The starting design was a nanobody modelled against a class I SAM-dependent methyltransferase from Phenylobacterium sp., possibly a single domain of that protein.

Target sequence: MNPRSRVRTWLEIREPLERQLEPLGRAALEALDVSEGHRVLDVGCGIGGTPIALSKRVGPSGSVVGLDILPDAIDVLRGDGGNPDNVDFICGDAQRYAFSEGSFDAIFSRFGVMFFDDATGAFRNLLRALRPGGRLGFVCWRDLSENELDDLPLRAAASLLPPDLVSKTAFSGWFSFSRAESLRRILGEAGFLDVQITSRDVEVHSGSLREMVDVCTRVGAVGAILRDRPHLMRKAALALEDALRERDGPNGPELRAGVWIVTARAP

Starting nanobody: QVQLQESGGGLVQAGGSLRLSCAASGSSISDYAMGWYRQAPGKQRELVAVILSSIPFYADSVKGRFTISRDNAKNTVYLQMDSLRPEDTAVYYCNAIGLYDPNLEYWGQGTQVTVSS

Backbone model:
Amino acid sequence: MNPRSRVRTWLEIREPLERQLEPLGRAALEALDVSEGHRVLDVGCGIGGTPIALSKRVGPSGSVVGLDILPDAIDVLRGDGGNPDNVDFICGDAQRYAFSEGSFDAIFSRFGVMFFDDATGAFRNLLRALRPGGRLGFVCWRDLSENELDDLPLRAAASLLPPDLVSKTAFSGWFSFSRAESLRRILGEAGFLDVQITSRDVEVHSGSLREMVDVCTRVGAVGAILRDRPHLMRKAALALEDALRERDGPNGPELRAGVWIVTARAP
Amino acid sequence: QVQLQESGGGLVQAGGSLRLSCAASGSSISDYAMGWYRQAPGKQRELVAVILSSIPFYADSVKGRFTISRDNAKNTVYLQMDSLRPEDTAVYYCNAIGLYDPNLEYWGQGTQVTVSS
Repeated sequence: MNPRSRVRTWLEIREPLERQLEPLGRAALEALDVSEGHRVLDVGCGIGGTPIALSKRVGPSGSVVGLDILPDAIDVLRGDGGNPDNVDFICGDAQRYAFSEGSFDAIFSRFGVMFFDDATGAFRNLLRALRPGGRLGFVCWRDLSENELDDLPLRAAASLLPPDLVSKTAFSGWFSFSRAESLRRILGEAGFLDVQITSRDVEVHSGSLREMVDVCTRVGAVGAILRDRPHLMRKAALALEDALRERDGPNGPELRAGVWIVTARAP
Repeated sequence: QVQLQESGGGLVQAGGSLRLSCAASGSSISDYAMGWYRQAPGKQRELVAVILSSIPFYADSVKGRFTISRDNAKNTVYLQMDSLRPEDTAVYYCNAIGLYDPNLEYWGQGTQVTVSS
């Protein structure tokens, strides 16, 4: 999906997608534990609510910079009404962006660090942006087998998914950090200390049954496989609707998300 | 690094069954999408089935007749082939594609399946 189509898709499901991801981001934000007055970089903010959540945590004496590589995503965020005065947005590639050295007290990311071409190099660049003793905190996906959020939709649609499309779909970006030992190695090689990796299971929802189906078919594994097959996607949506009806919970259908909560410190 | 060895091929009459096994060594198959391809004489190699984690996916030509499964503890992938037809005659290859790096791709040597009559 080209970058402009991705942001349009995100806009169409913005609220249900944010509902799904918010508790996962909150877990990582709590682990990072930013202080009032901190200057924080939010890496890969997309069109999500994490820059605003960070702004509330650091208060008016702190500041937040939301960074995303997608210009259209940054345009959406800048155009939102009610942005706090202490939040700025920049369009850039975190791997190569020329941050002022030591200019941030903390760096946060909600699923925005899994797509680097050279992960060690990218984290080294982020490390240079942190003050001595500054902290990094992020959330990323555990393995597919540990994520009902993707496993159930894939099983529900499995008879509709051509195996050649499944084998050719690049899942590596979503699950590139699914192995804790790889994360520890990458962060250590980049120069981070005190790397902590915690497993969390969270029941997530997107609201109504239709809203959850829309999220699963627009983003996630089924979406990635069937992106360019609208007739199969419509059939997959029906299959997901049937499967998700049995997962009803207090906040609509709920699925288990399996994530790593990762923190680390600059020397 | 991953080495794949197929077994279980052979000659069988139409309507019969065979079970193929693919034993892996050198790395855990849990890091890979495991699959079965086949190649008939004069034809291109085609994907028959793939298993992602524990979720199987099948080509239309084998749905309802073939079952792929994996046993991560034994580091082995299986293909149960039922209701075999002469057109299933082919060399069957086990394949592993890295879930975290799809440039990591490994193949077995293949096992012949021949379906007569």

Residues were numbered sequentially along each chain, not by an antibody scheme. All structures and binding effects here were computed, and none was tested by experiment.

The nanobody sat across a largely helical surface. In CDR2, Val50, Leu52, Ile55 and Phe57 covered a mostly nonpolar target patch that included Leu144, Leu154, Ala158, Leu161, Pro163, Val166 and Phe171, while Ser54 hydrogen-bonded to target Arg155. Tyr100 of CDR3 hydrogen-bonded to target Asp143 and Ser178 and lay against Phe175 and Arg179. Asp31 of CDR1 formed a salt bridge with that same arginine. From the framework, Leu47 rested on target Pro163 and Asp164, and Lys63 reached the backbone of target Ser159. Each trial was compared with the parent sequence, the best design up to that point.

Trial 1 was p.Ser53Tyr, at a CDR2 serine that only grazed target Leu144 and Ser145. The log read: binder likely tighter than the parent sequence. The tyrosine settled against both residues, although binder Ile55 lost contact with target Asp151. The ring probably covered surface that serine was too short to reach. The mutation was carried forward.

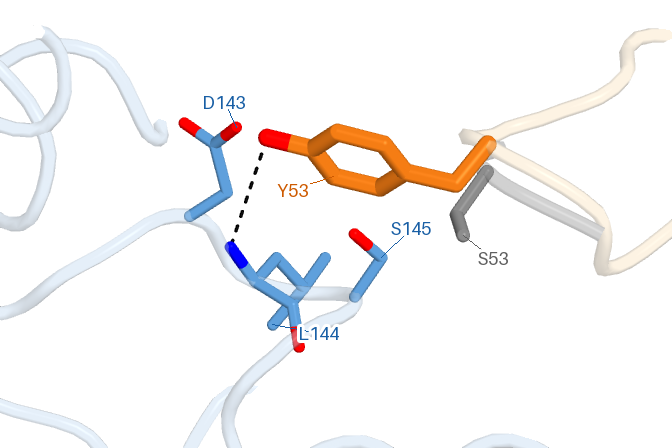
Close-up of p.Ser53Tyr, with the old side chain in gray, the new one in orange and target Asp143, Leu144 and Ser145 in blue. Only one of the repeated predictions is pictured each time, with dashes for its possible hydrogen bonds; the text follows the consensus of the predictions, so the two can differ.

Trial 2, p.Gly98Asn, added a side chain at a CDR3 position with no lasting target contact. It was predicted to hurt binding. Asparagine found no partner either, and binder Val50 came away from target Val166. Glycine may have allowed a backbone shape or a close fit that asparagine disturbed.

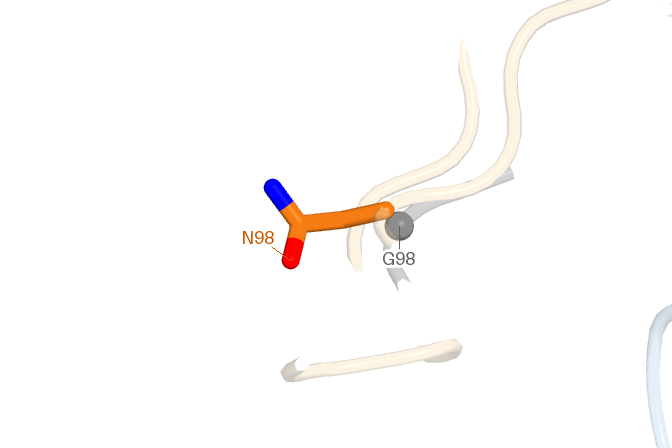
Close-up of p.Gly98Asn, with no target residue near enough to draw.

Trial 3 tested p.Tyr58Lys in CDR2, where the tyrosine brushed target Pro163. The call was that predicted binding stayed about flat. Lysine touched the proline just as lightly, suggesting that this position contributed little. The parent sequence was retained.

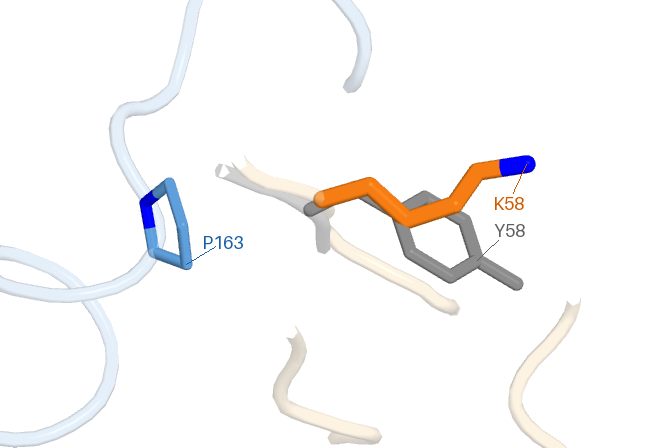
Close-up of p.Tyr58Lys beside target Pro163.

Trial 4 combined p.Tyr58Phe/p.Leu99Phe/p.Asp101Tyr. All had been marginal contacts: Tyr58 with target Pro163, Leu99 with Phe171 and Ser172, and Asp101 with Ser172. The variant was logged as likely looser than the parent sequence. Phe58 remained marginal, Phe99 pressed against target Leu144 and Phe171, and Tyr101 held no consistent contact. The added packing was not enough, and no single mutation could be blamed.

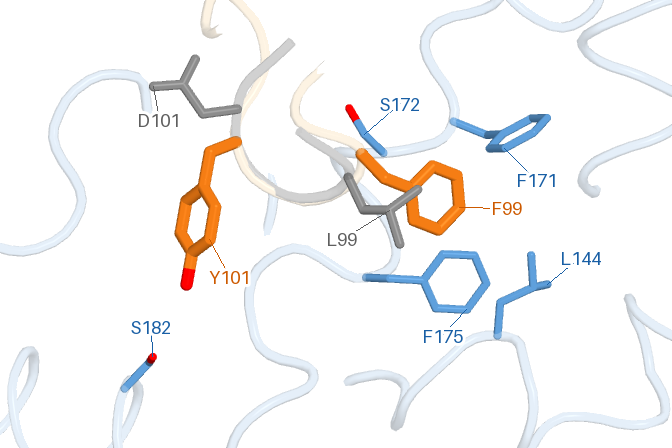
Close-up of p.Leu99Phe/p.Asp101Tyr with target Leu144, Phe171, Ser172, Phe175 and Ser182.

Trial 5 was p.Leu52Tyr, at a leucine nestled among target Leu144, Leu154, Val166 and Phe171. The exchange was expected to hurt binding. Tyrosine kept these neighbours except for Val166. A flat ring with a polar tip probably fitted this hydrophobic hollow less well than a branched aliphatic side chain.

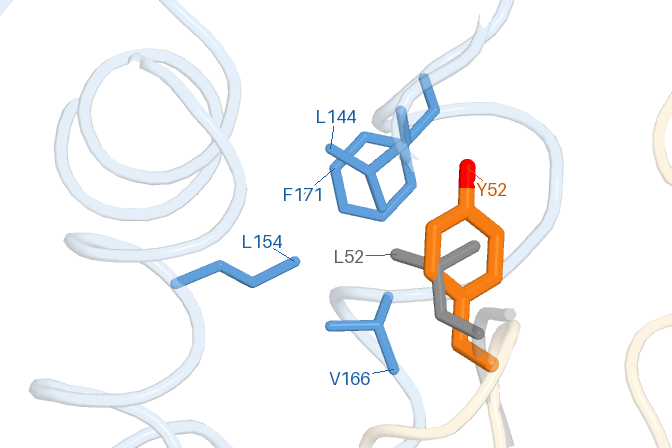
Close-up of p.Leu52Tyr among target Leu144, Leu154, Val166 and Phe171.

Trial 6, p.Asp101Pro, replaced the CDR3 aspartate that skimmed target Ser172. Here the call was that computed binding went down. Proline made no persistent contact. So faint a lost interaction hardly explained the result, though aspartate may have supported the loop's shape.

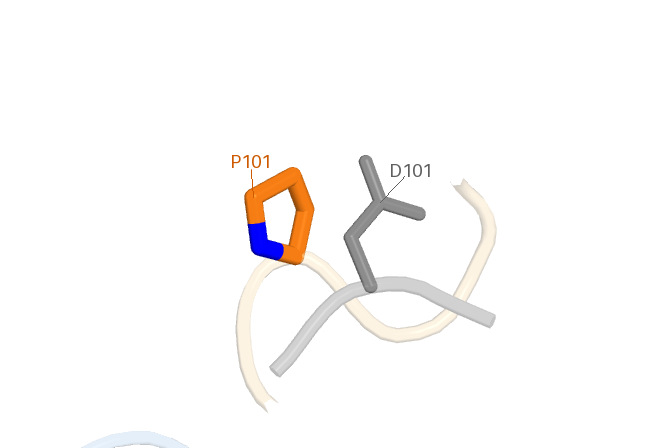
Close-up of p.Asp101Pro, with no target residue within drawing range.

Trial 7 introduced p.Leu52Ala/p.Ile55Asp/p.Ile97Gln. Leu52 filled the hydrophobic hollow, Ile55 lay against target Leu154 and Arg155, and Ile97 just reached target Ser167. The log read: binder likely far looser than the parent sequence. No reliable pose emerged, so new contacts could not be assigned. Removing so much nonpolar surface from CDR2 was a plausible cause, but the mutations were not separated.

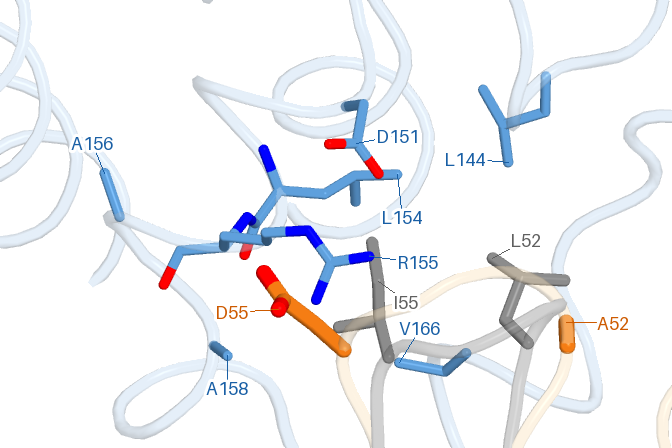
Close-up of p.Leu52Ala/p.Ile55Asp laid onto the parent's pose, with target residues including Leu144, Asp151, Leu154, Arg155 and Val166.

Trial 8 was p.Ser54Tyr, at the serine hydrogen-bonded to target Arg155. It was predicted to hurt binding severely, and the nanobody could not be placed with confidence. Tyrosine also has a hydroxyl but holds it much farther from the backbone, so it probably could not reproduce the bond and may have crowded the helix.

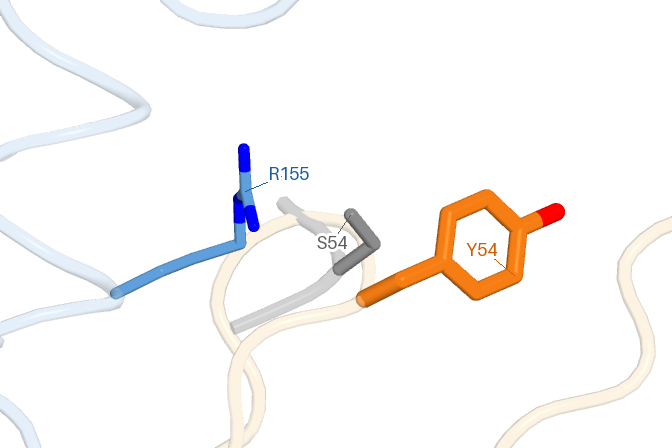
Close-up of p.Ser54Tyr next to target Arg155.

Trial 9, p.Ile55Val, trimmed one carbon from the side chain resting on target Leu154 and Arg155. The call was that predicted binding fell sharply. The modelled complex had no dependable arrangement. For so conservative a change this was striking, and it suggested that the full reach of isoleucine mattered.

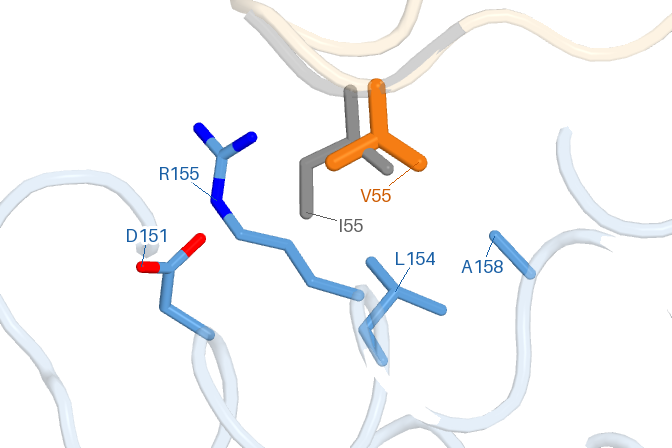
Close-up of p.Ile55Val with target Asp151, Leu154, Arg155 and Ala158.

Trial 10 tested p.Leu99Glu, where the CDR3 leucine lightly touched target Phe171 and Ser172. It was logged as likely much looser than the parent sequence. The glutamate landed near target Asp143, and binder Val50 lost its contact with target Val166. Repulsion between the carboxylates was a likely cause, showing how even a marginal position could be sensitive to charge.

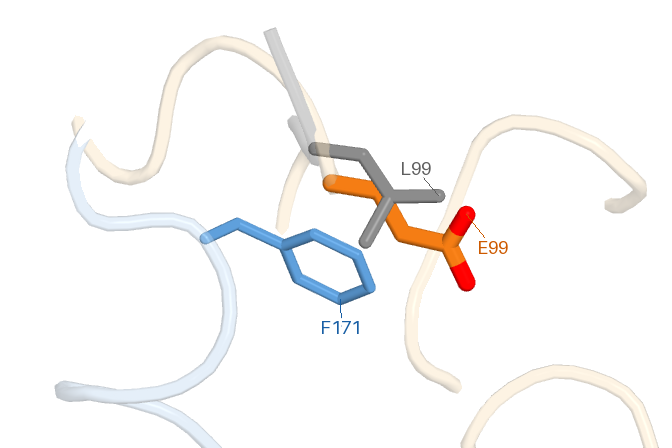
Close-up of p.Leu99Glu beside target Phe171.

Trial 11, p.Ile55Phe, put an aromatic ring in place of the isoleucine on target Leu154 and Arg155. The modelling indicated that it hurt binding greatly, and it yielded no trustworthy pose. With both a smaller and a larger hydrophobic residue disfavored, this site appeared to select for shape as well as nonpolar character.

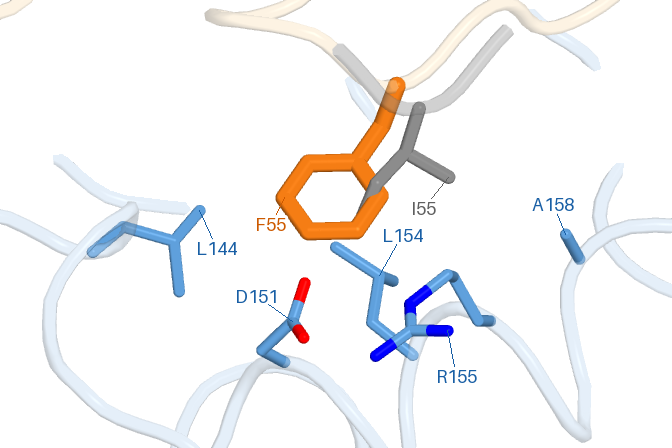
Close-up of p.Ile55Phe with target Leu144, Asp151, Leu154, Arg155 and Ala158.

Trial 12 combined p.Tyr53Met/p.Ile55Met/p.Tyr100Trp. Tyr53 covered target Leu144 and Ser145, Ile55 met Leu154 and Arg155, and Tyr100 hydrogen-bonded to Asp143 while leaning on Phe175. The call was that computed binding dropped steeply. The binder's placement became uncertain. Tryptophan lacked the hydroxyl that probably engaged Asp143, but the sensitivity of position 55 could equally have explained the result.

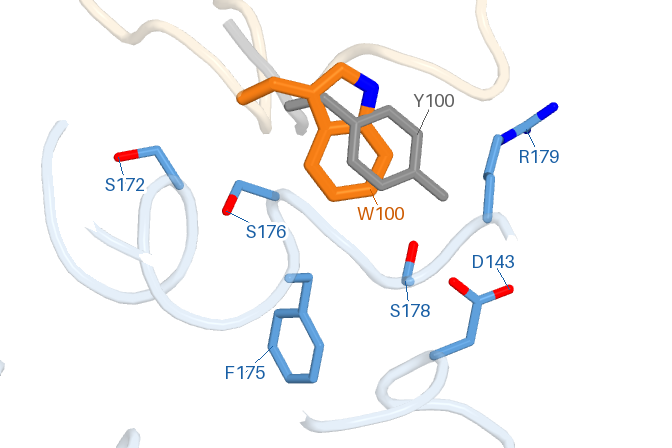
Close-up of p.Tyr100Trp with target residues including Asp143, Phe175, Ser178 and Arg179.

Trial 13 was p.Asp31Glu/p.Leu52Ser/p.Pro56Met. Asp31 paired with target Arg179, Leu52 occupied the hollow, and Pro56 grazed target Ala158. The log read: binder likely far looser than the parent sequence. No credible binding mode was found. A small polar residue in the hollow was one suspect and the loss of proline's constraint on CDR2 another, though neither was tested alone.

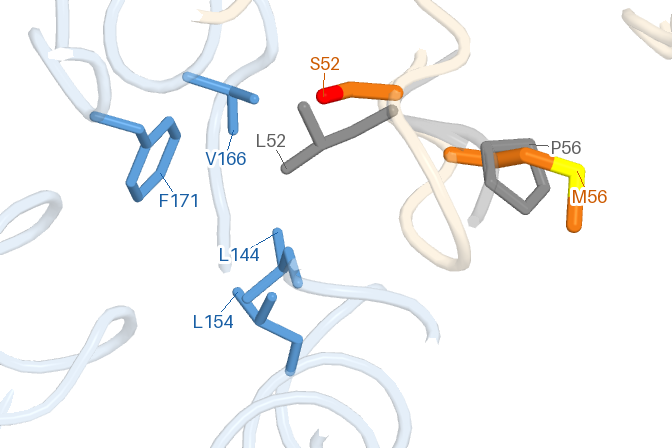
Close-up of p.Leu52Ser/p.Pro56Met laid onto the parent's pose, with target Leu144, Leu154, Val166 and Phe171.

Trial 14, p.Asp31Tyr/p.Leu104Lys, changed the salt-bridge partner of target Arg179 and a CDR3 leucine with no regular target contact. The pair was predicted to help binding. Tyr31 lay against the arginine, while Lys104 stayed clear of the target. An aromatic face can suit arginine's flat, charged group, and may have compensated for an exposed salt bridge, but the gain belonged to the pair. Both mutations entered the parent sequence.

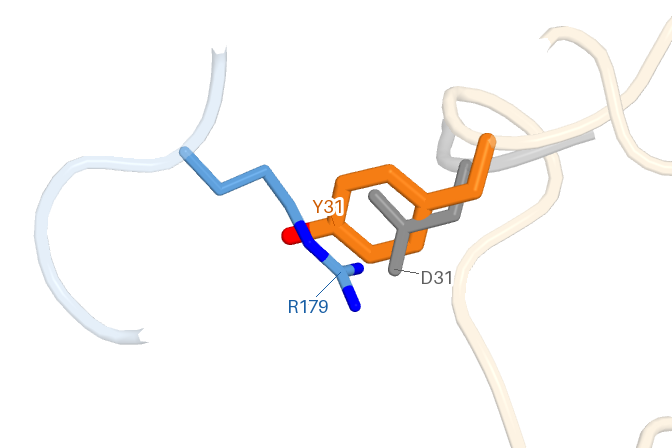
Close-up of p.Asp31Tyr against target Arg179.

Trial 15 applied p.Gly98Asn to this new parent, in which the glycine still had no stable target contact. The call was that predicted binding went far down. Asparagine again gained nothing. Binder Tyr53 lost the hydrogen bond and packing it had by then made with target Asp151, and binder Tyr100 lost a hydrogen bond to the backbone of target Leu144. These indirect losses suggested a shift in how the loops were seated.

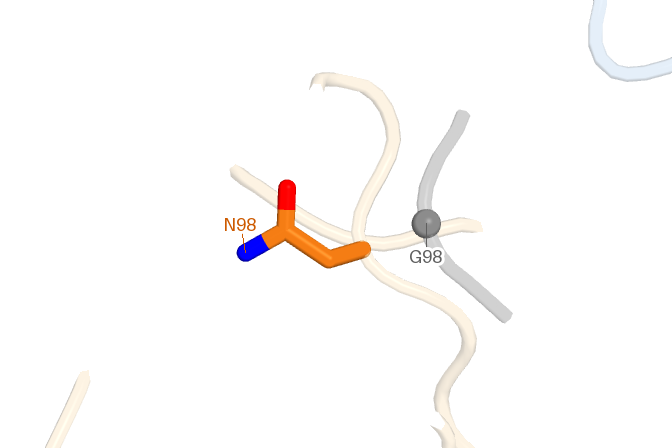
Close-up of p.Gly98Asn, with no target residue close enough to show.

Trial 16 paired p.Ser28Pro/p.Gly98Asn, in CDR1 and CDR3, where neither original residue consistently touched the target. The variant was logged as likely much looser than the parent sequence. Neither replacement engaged the target, binder Tyr53 again let go of target Asp151, and binder Leu52 left target Val166. The resemblance to the previous trial pointed to Asn98 as the probable cause.

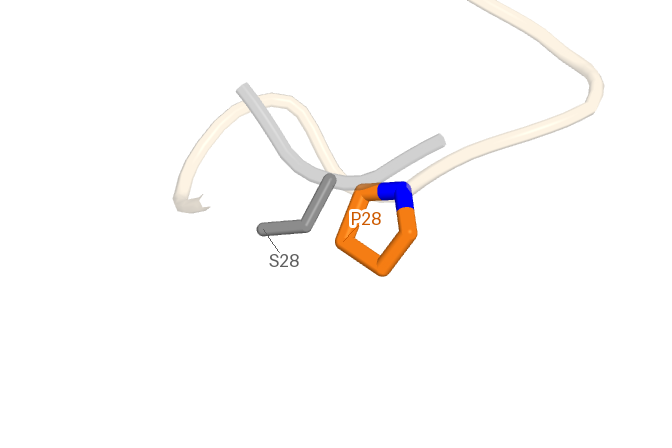
Close-up of p.Ser28Pro, with no target residue near enough to appear.

Trial 17 introduced p.Ser28Pro/p.Ala33Leu/p.Glu105Gln, at two CDR1 positions and one in CDR3, all without sustained target contact. Together they were expected to help binding. Leu33 reached target Val166 and Ser167, while Pro28 and Gln105 made no lasting contact. Binder Leu47 gave up target Asp164, and binder Leu52 gave up Val166. The leucine plausibly filled space that alanine had left open, although its effect was not isolated. The whole set was kept.

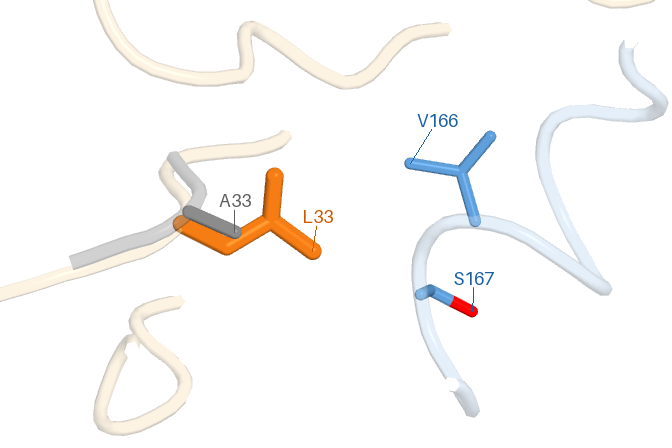
Close-up of p.Ala33Leu with target Val166 and Ser167.

That variant was the best overall, carrying p.Ser28Pro/p.Asp31Tyr/p.Ala33Leu/p.Ser53Tyr/p.Leu104Lys/p.Glu105Gln. It was predicted to bind far better than the starting design, with a confidently modelled interface.

Final nanobody: QVQLQESGGGLVQAGGSLRLSCAASGSPISYYLMGWYRQAPGKQRELVAVILYSIPFYADSVKGRFTISRDNAKNTVYLQMDSLRPEDTAVYYCNAIGLYDPNKQYWGQGTQVTVSS

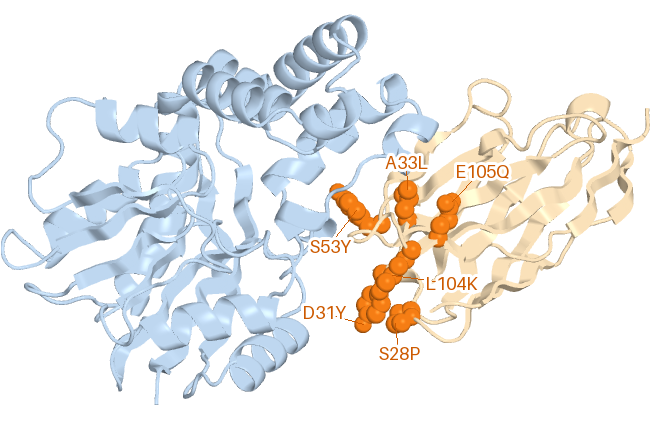
The whole final complex, with the target in pale blue, the binder in pale orange and the side chains that differ from the start as orange spheres.

The predictions favored a closely fitted, nonpolar CDR2: leucine at 52 against target Leu144, isoleucine at 55 on target Leu154 and Arg155, and a small serine at 54 to hydrogen-bond with that arginine. Tyrosine at 53, the only gain traced to a single mutation, covered target Leu144 and Ser145 and bonded to Asp151. Binder Leu47, Val50 and Phe57, never varied, covered the region around target Pro163.

Around this core, the favored design placed Tyr100 against target Phe171 and Phe175, with hydrogen bonds to Asp143 and the Leu144 backbone, and Pro102 on target Ala170. It also set an aromatic ring at 31 on target Arg179 and an aliphatic side chain at 33 on target Val166 and Ser167, both supported only in combination with other mutations.

The predictions argued against resizing Ile55, putting tyrosine at 52 or 54, bringing a negative charge at 99 near target Asp143, and replacing Gly98 with asparagine or Asp101 with proline. They favored adding packing where a short side chain left target surface uncovered, while preserving the residues that already fitted and those that appeared to shape the loops.